Target, a DUF3168 domain-containing protein from Cellulosilyticum: MVLVELITILRNDATLKTLLKATVTNTKIMPMPLLTDGIGYTFIPLTSDGVKEQSQFELTVINTDLLRCYEIKEQLDELLITIGDTPLTNGILEVSQNGGGCWYDGDLKMFKLKANYTILSRRKLNG

Starting minibinder: SRAEAALVLQDIPDIVAMLRERRQAGVSDAQLVREAQDLERRQDWSPAQKETFRARVRALLAEPQ

Nothing here is measured in the lab: every structure and outcome is a computer prediction.

## Mutant 1

The starting binder is the reference. Is mutating it with L7→I + D11→E + E21→D bad news for predicted binding?

Result: Yes, it suffers badly, and the model cannot place the binder reliably. In the reference's first helix, L7 rests against target L3, V4 and I7, while D11 pairs with target R11 and hydrogen-bonds to Y41. Binder E21 reaches target N26, K28 and T36. Even similar side chains may lack the necessary shape or reach.

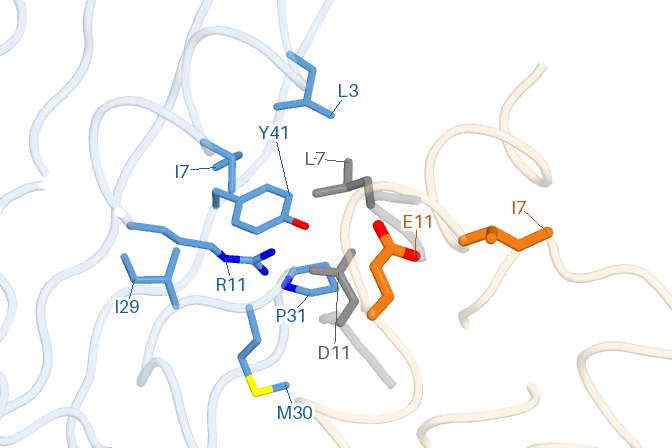
Binder D11→E and L7→I near target L3, I7, R11 and Y41, with old side chains gray, new ones orange and target residues blue. The close-ups each come from a single predicted structure, whose polar contacts are dashed; the text goes by what most predictions agree on, which may be fewer bonds.

## Mutant 2

Is predicted binding worse or better with Q10→E + E21→Y?

Result: Far worse, with no dependable pose. The first mutation adds charge beside target R11 and T27, and the second replaces the salt bridge partner of target K28 with a bulky ring. Either could be responsible.

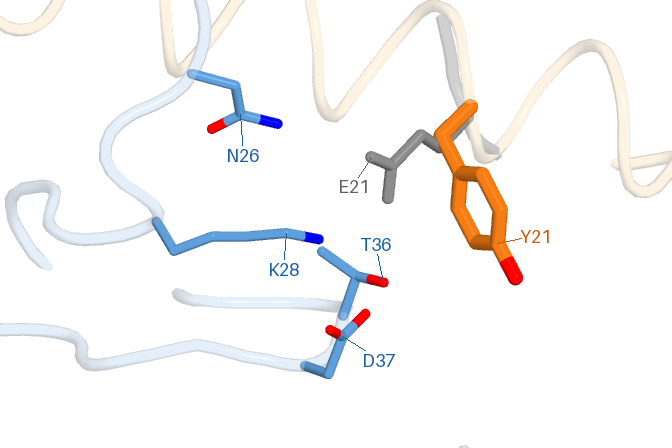
Binder E21→Y, overlaid on the reference pose, near target N26, K28, T36 and D37.

## Mutant 3

What is the predicted binding outcome of A3→M + I15→E + Q43→F?

Result: A large reduction, leaving the binder's placement uncertain. Binder I15 lies against target M30 and P31, a nonpolar patch where a charge is plausibly costly. The larger side chains facing target V4 and P31 may contribute too.

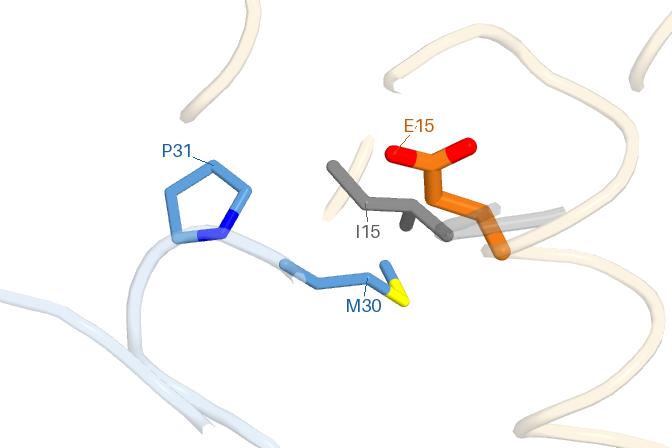
Binder I15→E near target M30 and P31.

## Mutant 4

Can I order E4→M + D14→S + L39→Y without expecting to lose binding?

Result: Yes, binding is predicted to improve, and this becomes the reference. Binder M4 adds a hydrophobic contact with target L3. S14 gives up the salt bridge to target R11 but keeps the hydrogen bonds to T27. In the second helix, Y39 spreads across target P31, M32 and P33 and hydrogen-bonds to the P31 backbone. No single mutation can be credited.

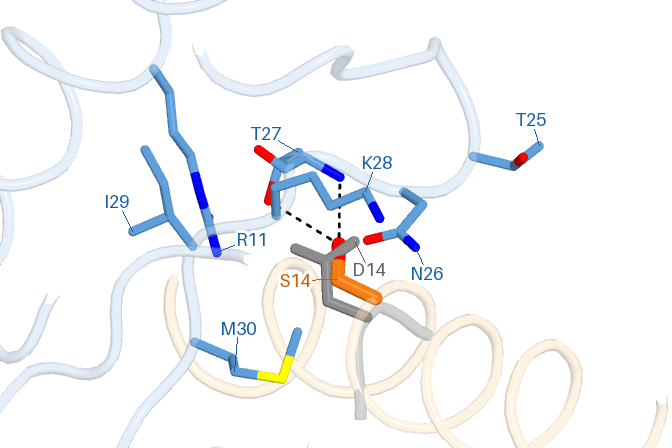
Binder D14→S near target R11, N26 and T27.

## Mutant 5

Which direction does predicted binding move with A3→M + L7→M?

Result: Downward. Both methionines keep their predecessors' partners, among target L3, V4 and I7. Elsewhere, binder M4 loses target L3, and hydrogen bonds to target N26 and M32 disappear while one to P33 forms. The extra bulk may shift the helix.

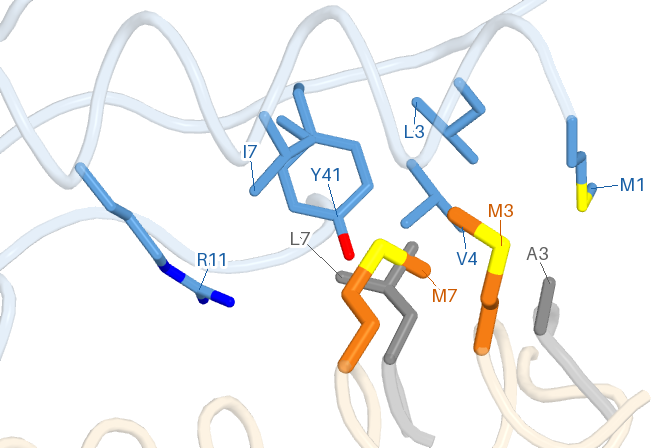
Binder L7→M and A3→M near target L3, V4 and I7.

## Mutant 6

Is P13→I + R42→K bad news for predicted binding?

Result: No, it rises, and both mutations join the reference. Binder P13 only grazes target T25, whereas I13 settles against it. Removing a proline may also steady the first helix. Binder K42 leans on target P33 just as arginine does.

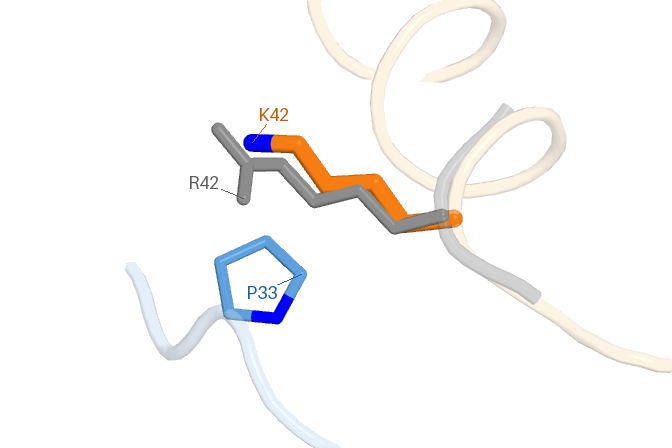
Binder R42→K near target P33.

## Mutant 7

Is predicted binding worse or better with R2→P + M4→Y + I15→F?

Result: Better, making this the reference. Binder Y4 covers target M1 as well as V4, and F15 touches target M30 and L35 instead of M30 and P31. Both rings plausibly suit these greasy surfaces. Position 2 makes no lasting contact before or after.

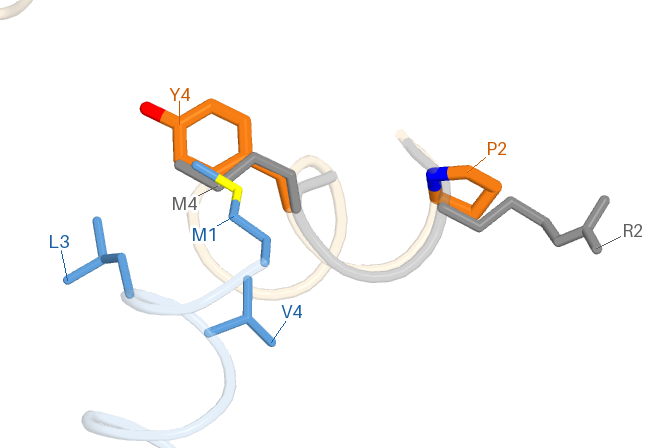
Binder M4→Y and R2→P near target M1, L3 and V4.

## Mutant 8

What is the predicted binding outcome of Y4→E + K42→R + Q43→N?

Result: A large reduction, so the reference stays. Binder E4 keeps target M1 but loses V4. The shorter N43, in the loop after the second helix, no longer hydrogen-bonds to the backbone of target M32. Binder R42 still meets target P33, so the other two mutations are likelier causes.

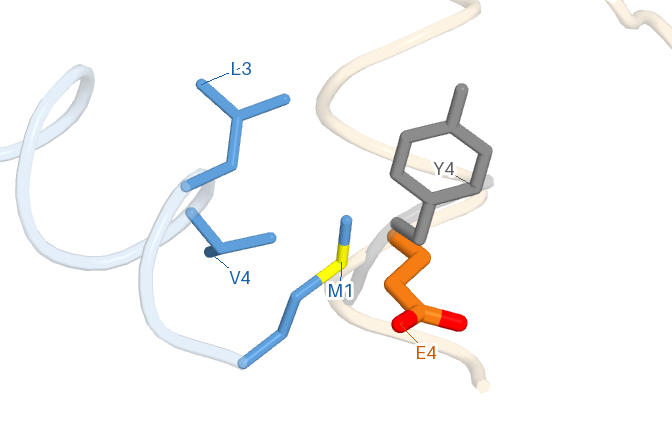
Binder Y4→E near target M1, L3 and V4.

## Mutant 9

Can I order L7→W + S14→Y + K42→M without expecting to lose binding?

Result: No, predicted binding drops sharply, and no trustworthy pose emerges. Binder L7 nestles against target V4 and I7, and S14 sits close to the backbone of target T27. Large rings may not fit there, though K42→M, beside target P33, cannot be cleared.

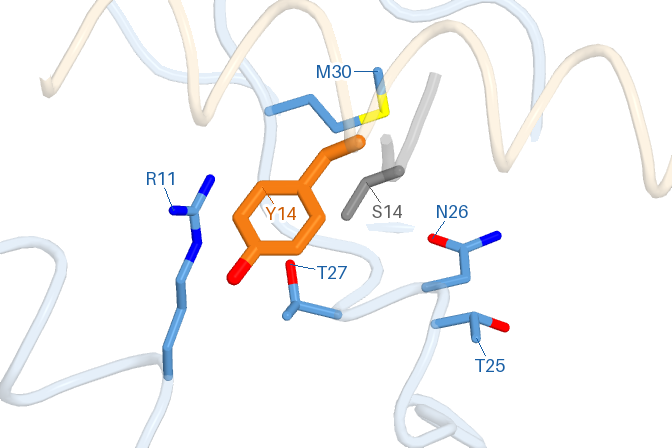
Binder S14→Y near target R11, N26, T27 and M30.

## Mutant 10

Which direction does predicted binding move with S14→T + Q43→F?

Result: Downward. Binder T14 touches target K28 and M30 and keeps one hydrogen bond to T27, but loses the one to its backbone. Binder F43 rests on target P31 and cannot replace glutamine's bond to M32. The added packing apparently does not repay these lost backbone bonds.

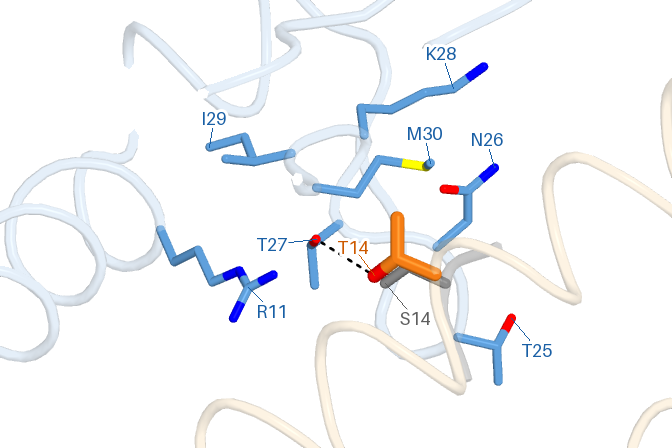
Binder S14→T near target T27, K28 and M30.

## Mutant 11

Is Q10→M + E21→G bad news for predicted binding?

Result: No, it is neutral news, and the reference stays. Binder M10 lies against target R11 and T27 as glutamine does. Binder G21 gives up the hydrogen bond to target N26, which suggests that bond is dispensable.

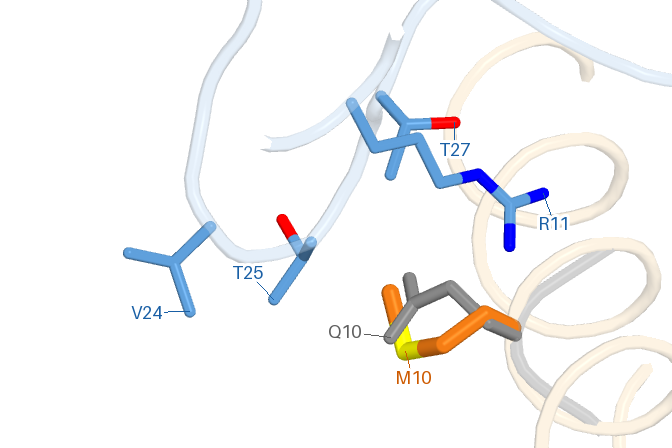
Binder Q10→M near target R11 and T27.

## Mutant 12

Is predicted binding worse or better with S14→D + Y39→L?

Result: Neither; it is about unchanged, and the reference stays. Binder D14 regains the salt bridge to target R11 and keeps both bonds to T27, while L39 loses target P31 and retains P33. These effects may cancel, or both reversions may matter little, which would point to E4→M behind mutant 4's gain.

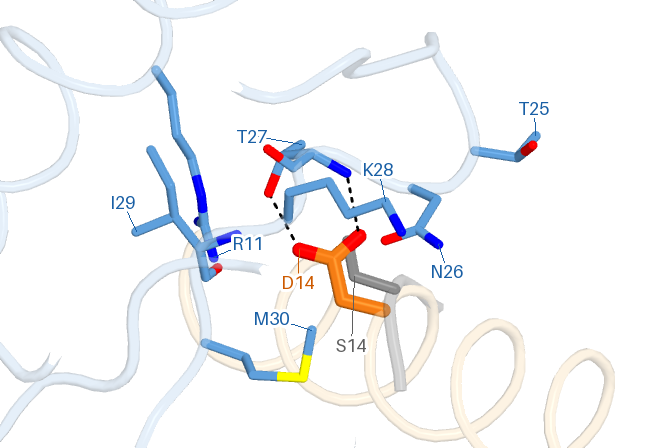
Binder S14→D near target R11, N26, T27 and M30.

## Mutant 13

What is the predicted binding outcome of Y4→I + R22→Y + E35→Y?

Result: A reduction. Binder I4 still touches target M1 and V4. Binder Y22 trades packing against target L35 for a bond to its backbone, Y35 keeps contact with that leucine, and F15 loses it. Poorer packing around target L35 is one possible cause, and the smaller side chain at position 4 another.

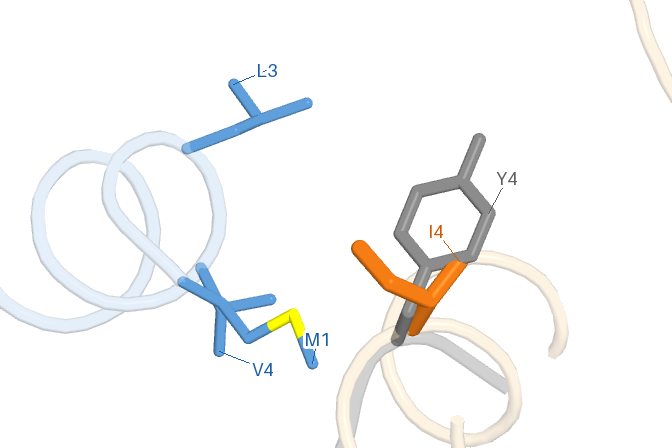
Binder Y4→I near target M1, L3 and V4.

## Mutant 14

Can I order L7→M + Q10→T + F15→V without expecting to lose binding?

Result: Yes, predicted binding holds about steady, though the reference stays. Binder M7 adds target L3, T10 keeps target R11 but loses T27, and V15 keeps target M30 but loses L35. Methionine seems acceptable at position 7, which casts suspicion on A3→M in mutant 5.

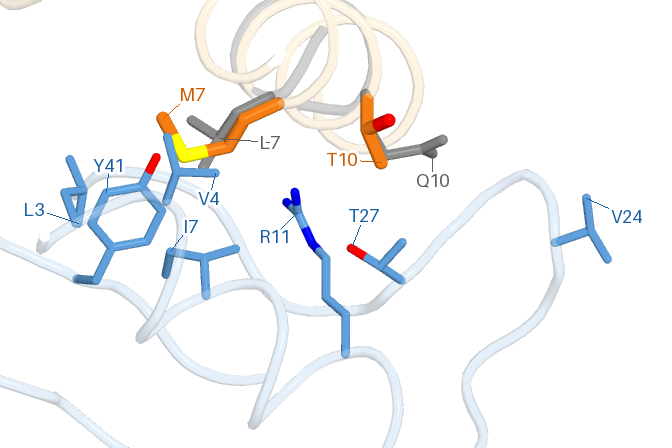
Binder L7→M and Q10→T near target L3, V4, I7 and R11.

## Mutant 15

Which direction does predicted binding move with Q10→E + D11→E?

Result: Steeply downward. The salt bridge to target R11 passes from binder position 11 to 10, although E11 still touches target P31 and hydrogen-bonds to Y41. The bridge's geometry may matter more than its mere presence, and the extra negative charge may also hurt.

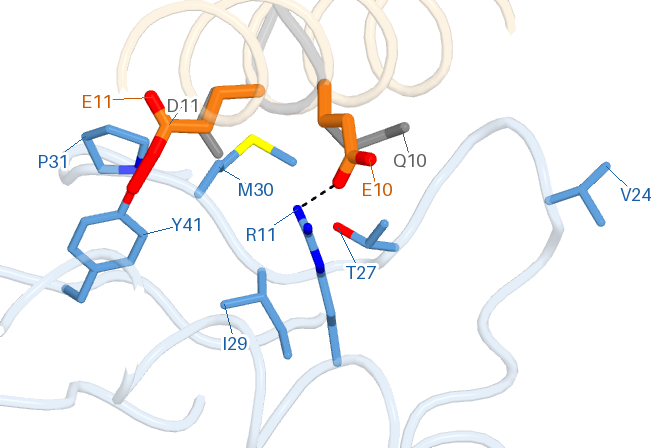
Binder D11→E and Q10→E near target R11, P31 and Y41.

## Mutant 16

Is L19→I + E21→D + Q43→E bad news for predicted binding?

Result: Yes, it suffers greatly. Binder position 19 loses its faint contact with target L35, D21 only brushes target N26, and E43 loses the bond to the backbone of target M32. Glutamate lacks glutamine's amide hydrogens, which may explain that loss. Since glycine is tolerated at position 21, the missing N26 bond is an unlikely explanation alone.

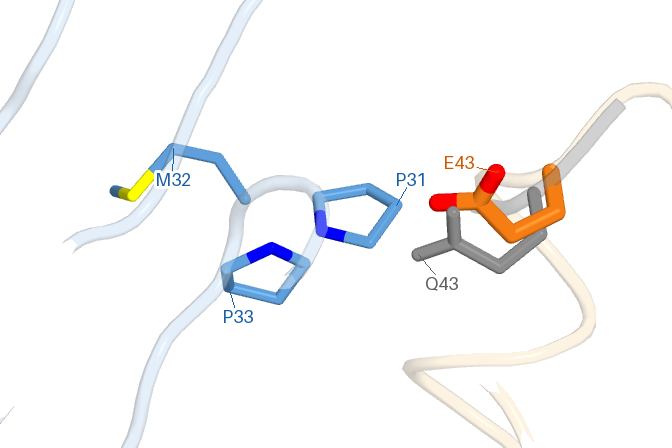
Binder Q43→E near target P31, M32 and P33.

## Mutant 17

Is predicted binding worse or better with I13→K + F15→A + E35→I?

Result: Worse. All three contacts fade: binder K13 with target T25, A15 with target M30 and L35, and I35 with target L35. Binder M18 and L19 pick up contacts nearby, apparently too little to compensate.

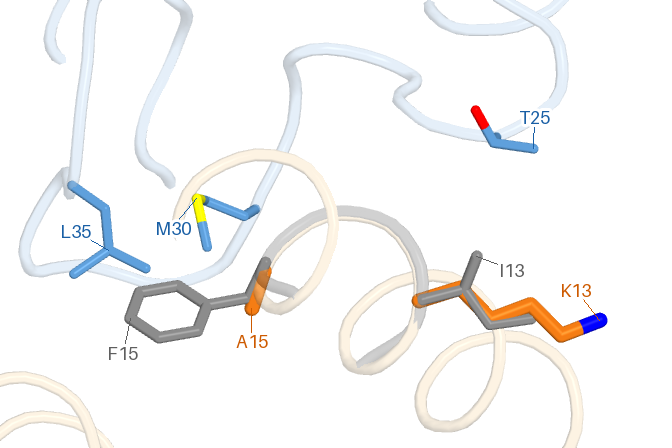
Binder F15→A and I13→K near target T25, M30 and L35.

## Mutant 18

What is the predicted binding outcome of Q10→M + A17→N + Y39→K?

Result: A large reduction. Binder M10 keeps its partners, N17 shifts from target N26 to hydrogen-bond with T25, and K39 bonds to the backbone of target P31 and P33. However, packing is lost between binder Y39, L7 and D11 and target P31, V4 and Y41, respectively. These changes do not clearly explain so large a fall.

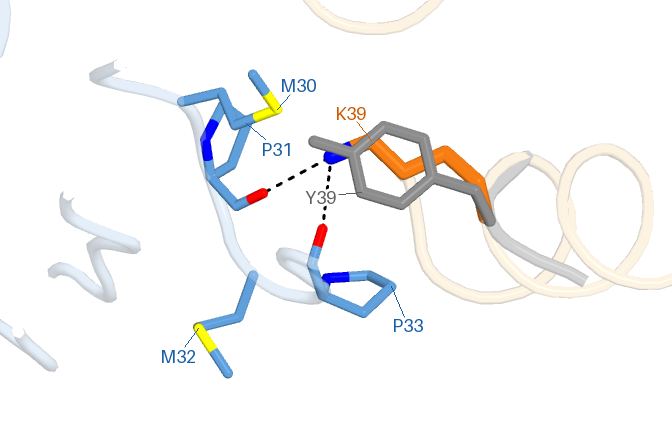
Binder Y39→K near target P31, M32 and P33.

## Mutant 19

Can I order E21→W + E35→Y + Y39→K without expecting to lose binding?

Result: No, predicted binding falls steeply, and the pose becomes unreliable. The mutations put large rings near target N26 and L35 and a charge beside target P31 and P33. Crowding or lost hydrophobic cover could be responsible.

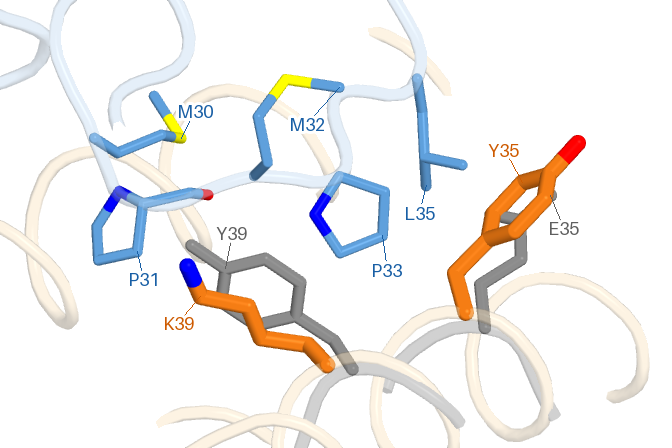
Binder Y39→K and E35→Y, overlaid on the reference pose, near target P31, P33 and L35.

## What the target favors

The best design is mutant 7, with a confidently modelled interface and far better predicted binding than the start. It carries R2→P + E4→Y + P13→I + D14→S + I15→F + L39→Y + R42→K.

Final sequence: SPAYAALVLQDIISFVAMLRERRQAGVSDAQLVREAQDYERKQDWSPAQKETFRARVRALLAEPQ

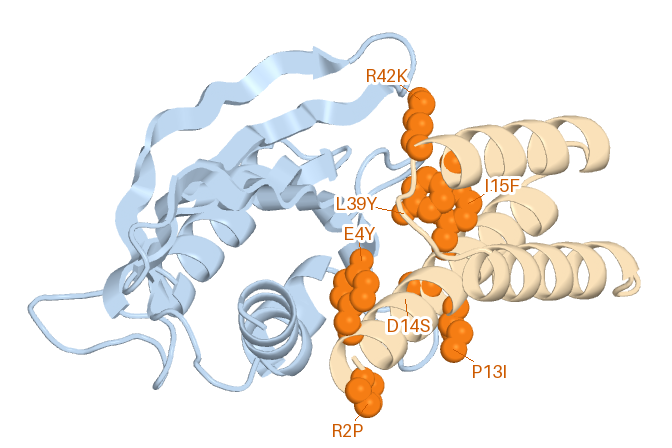
The final complex, with the target pale blue, the binder pale orange and side chains that differ from the start as orange spheres.

Because mutations are tested in groups, preferences at single positions are inferences. Along the binder's first helix, the predictions favor hydrophobic cover: tyrosine at 4 over target M1 and V4, leucine or methionine at 7 against target V4 and I7, and isoleucine at 13 against target T25. Position 15 suits phenylalanine or a branched hydrophobic residue on target M30. Binder M18, R22 and E35 surround target L35, while tyrosine or leucine at 39 covers target P33.

The favored polar contacts appear to depend on exact fit. They are binder D11 with target R11 and Y41, serine or aspartate at 14 with target T27, and binder Q43 with the backbone of target M32.

The predictions disfavor mutants with glutamate at binder positions 4, 10, 11 or 15, large rings at 7, 14 or 21, aspartate at 21, or lysine at 39. The same goes for enlarging A3, shrinking F15 to alanine or replacing Q43.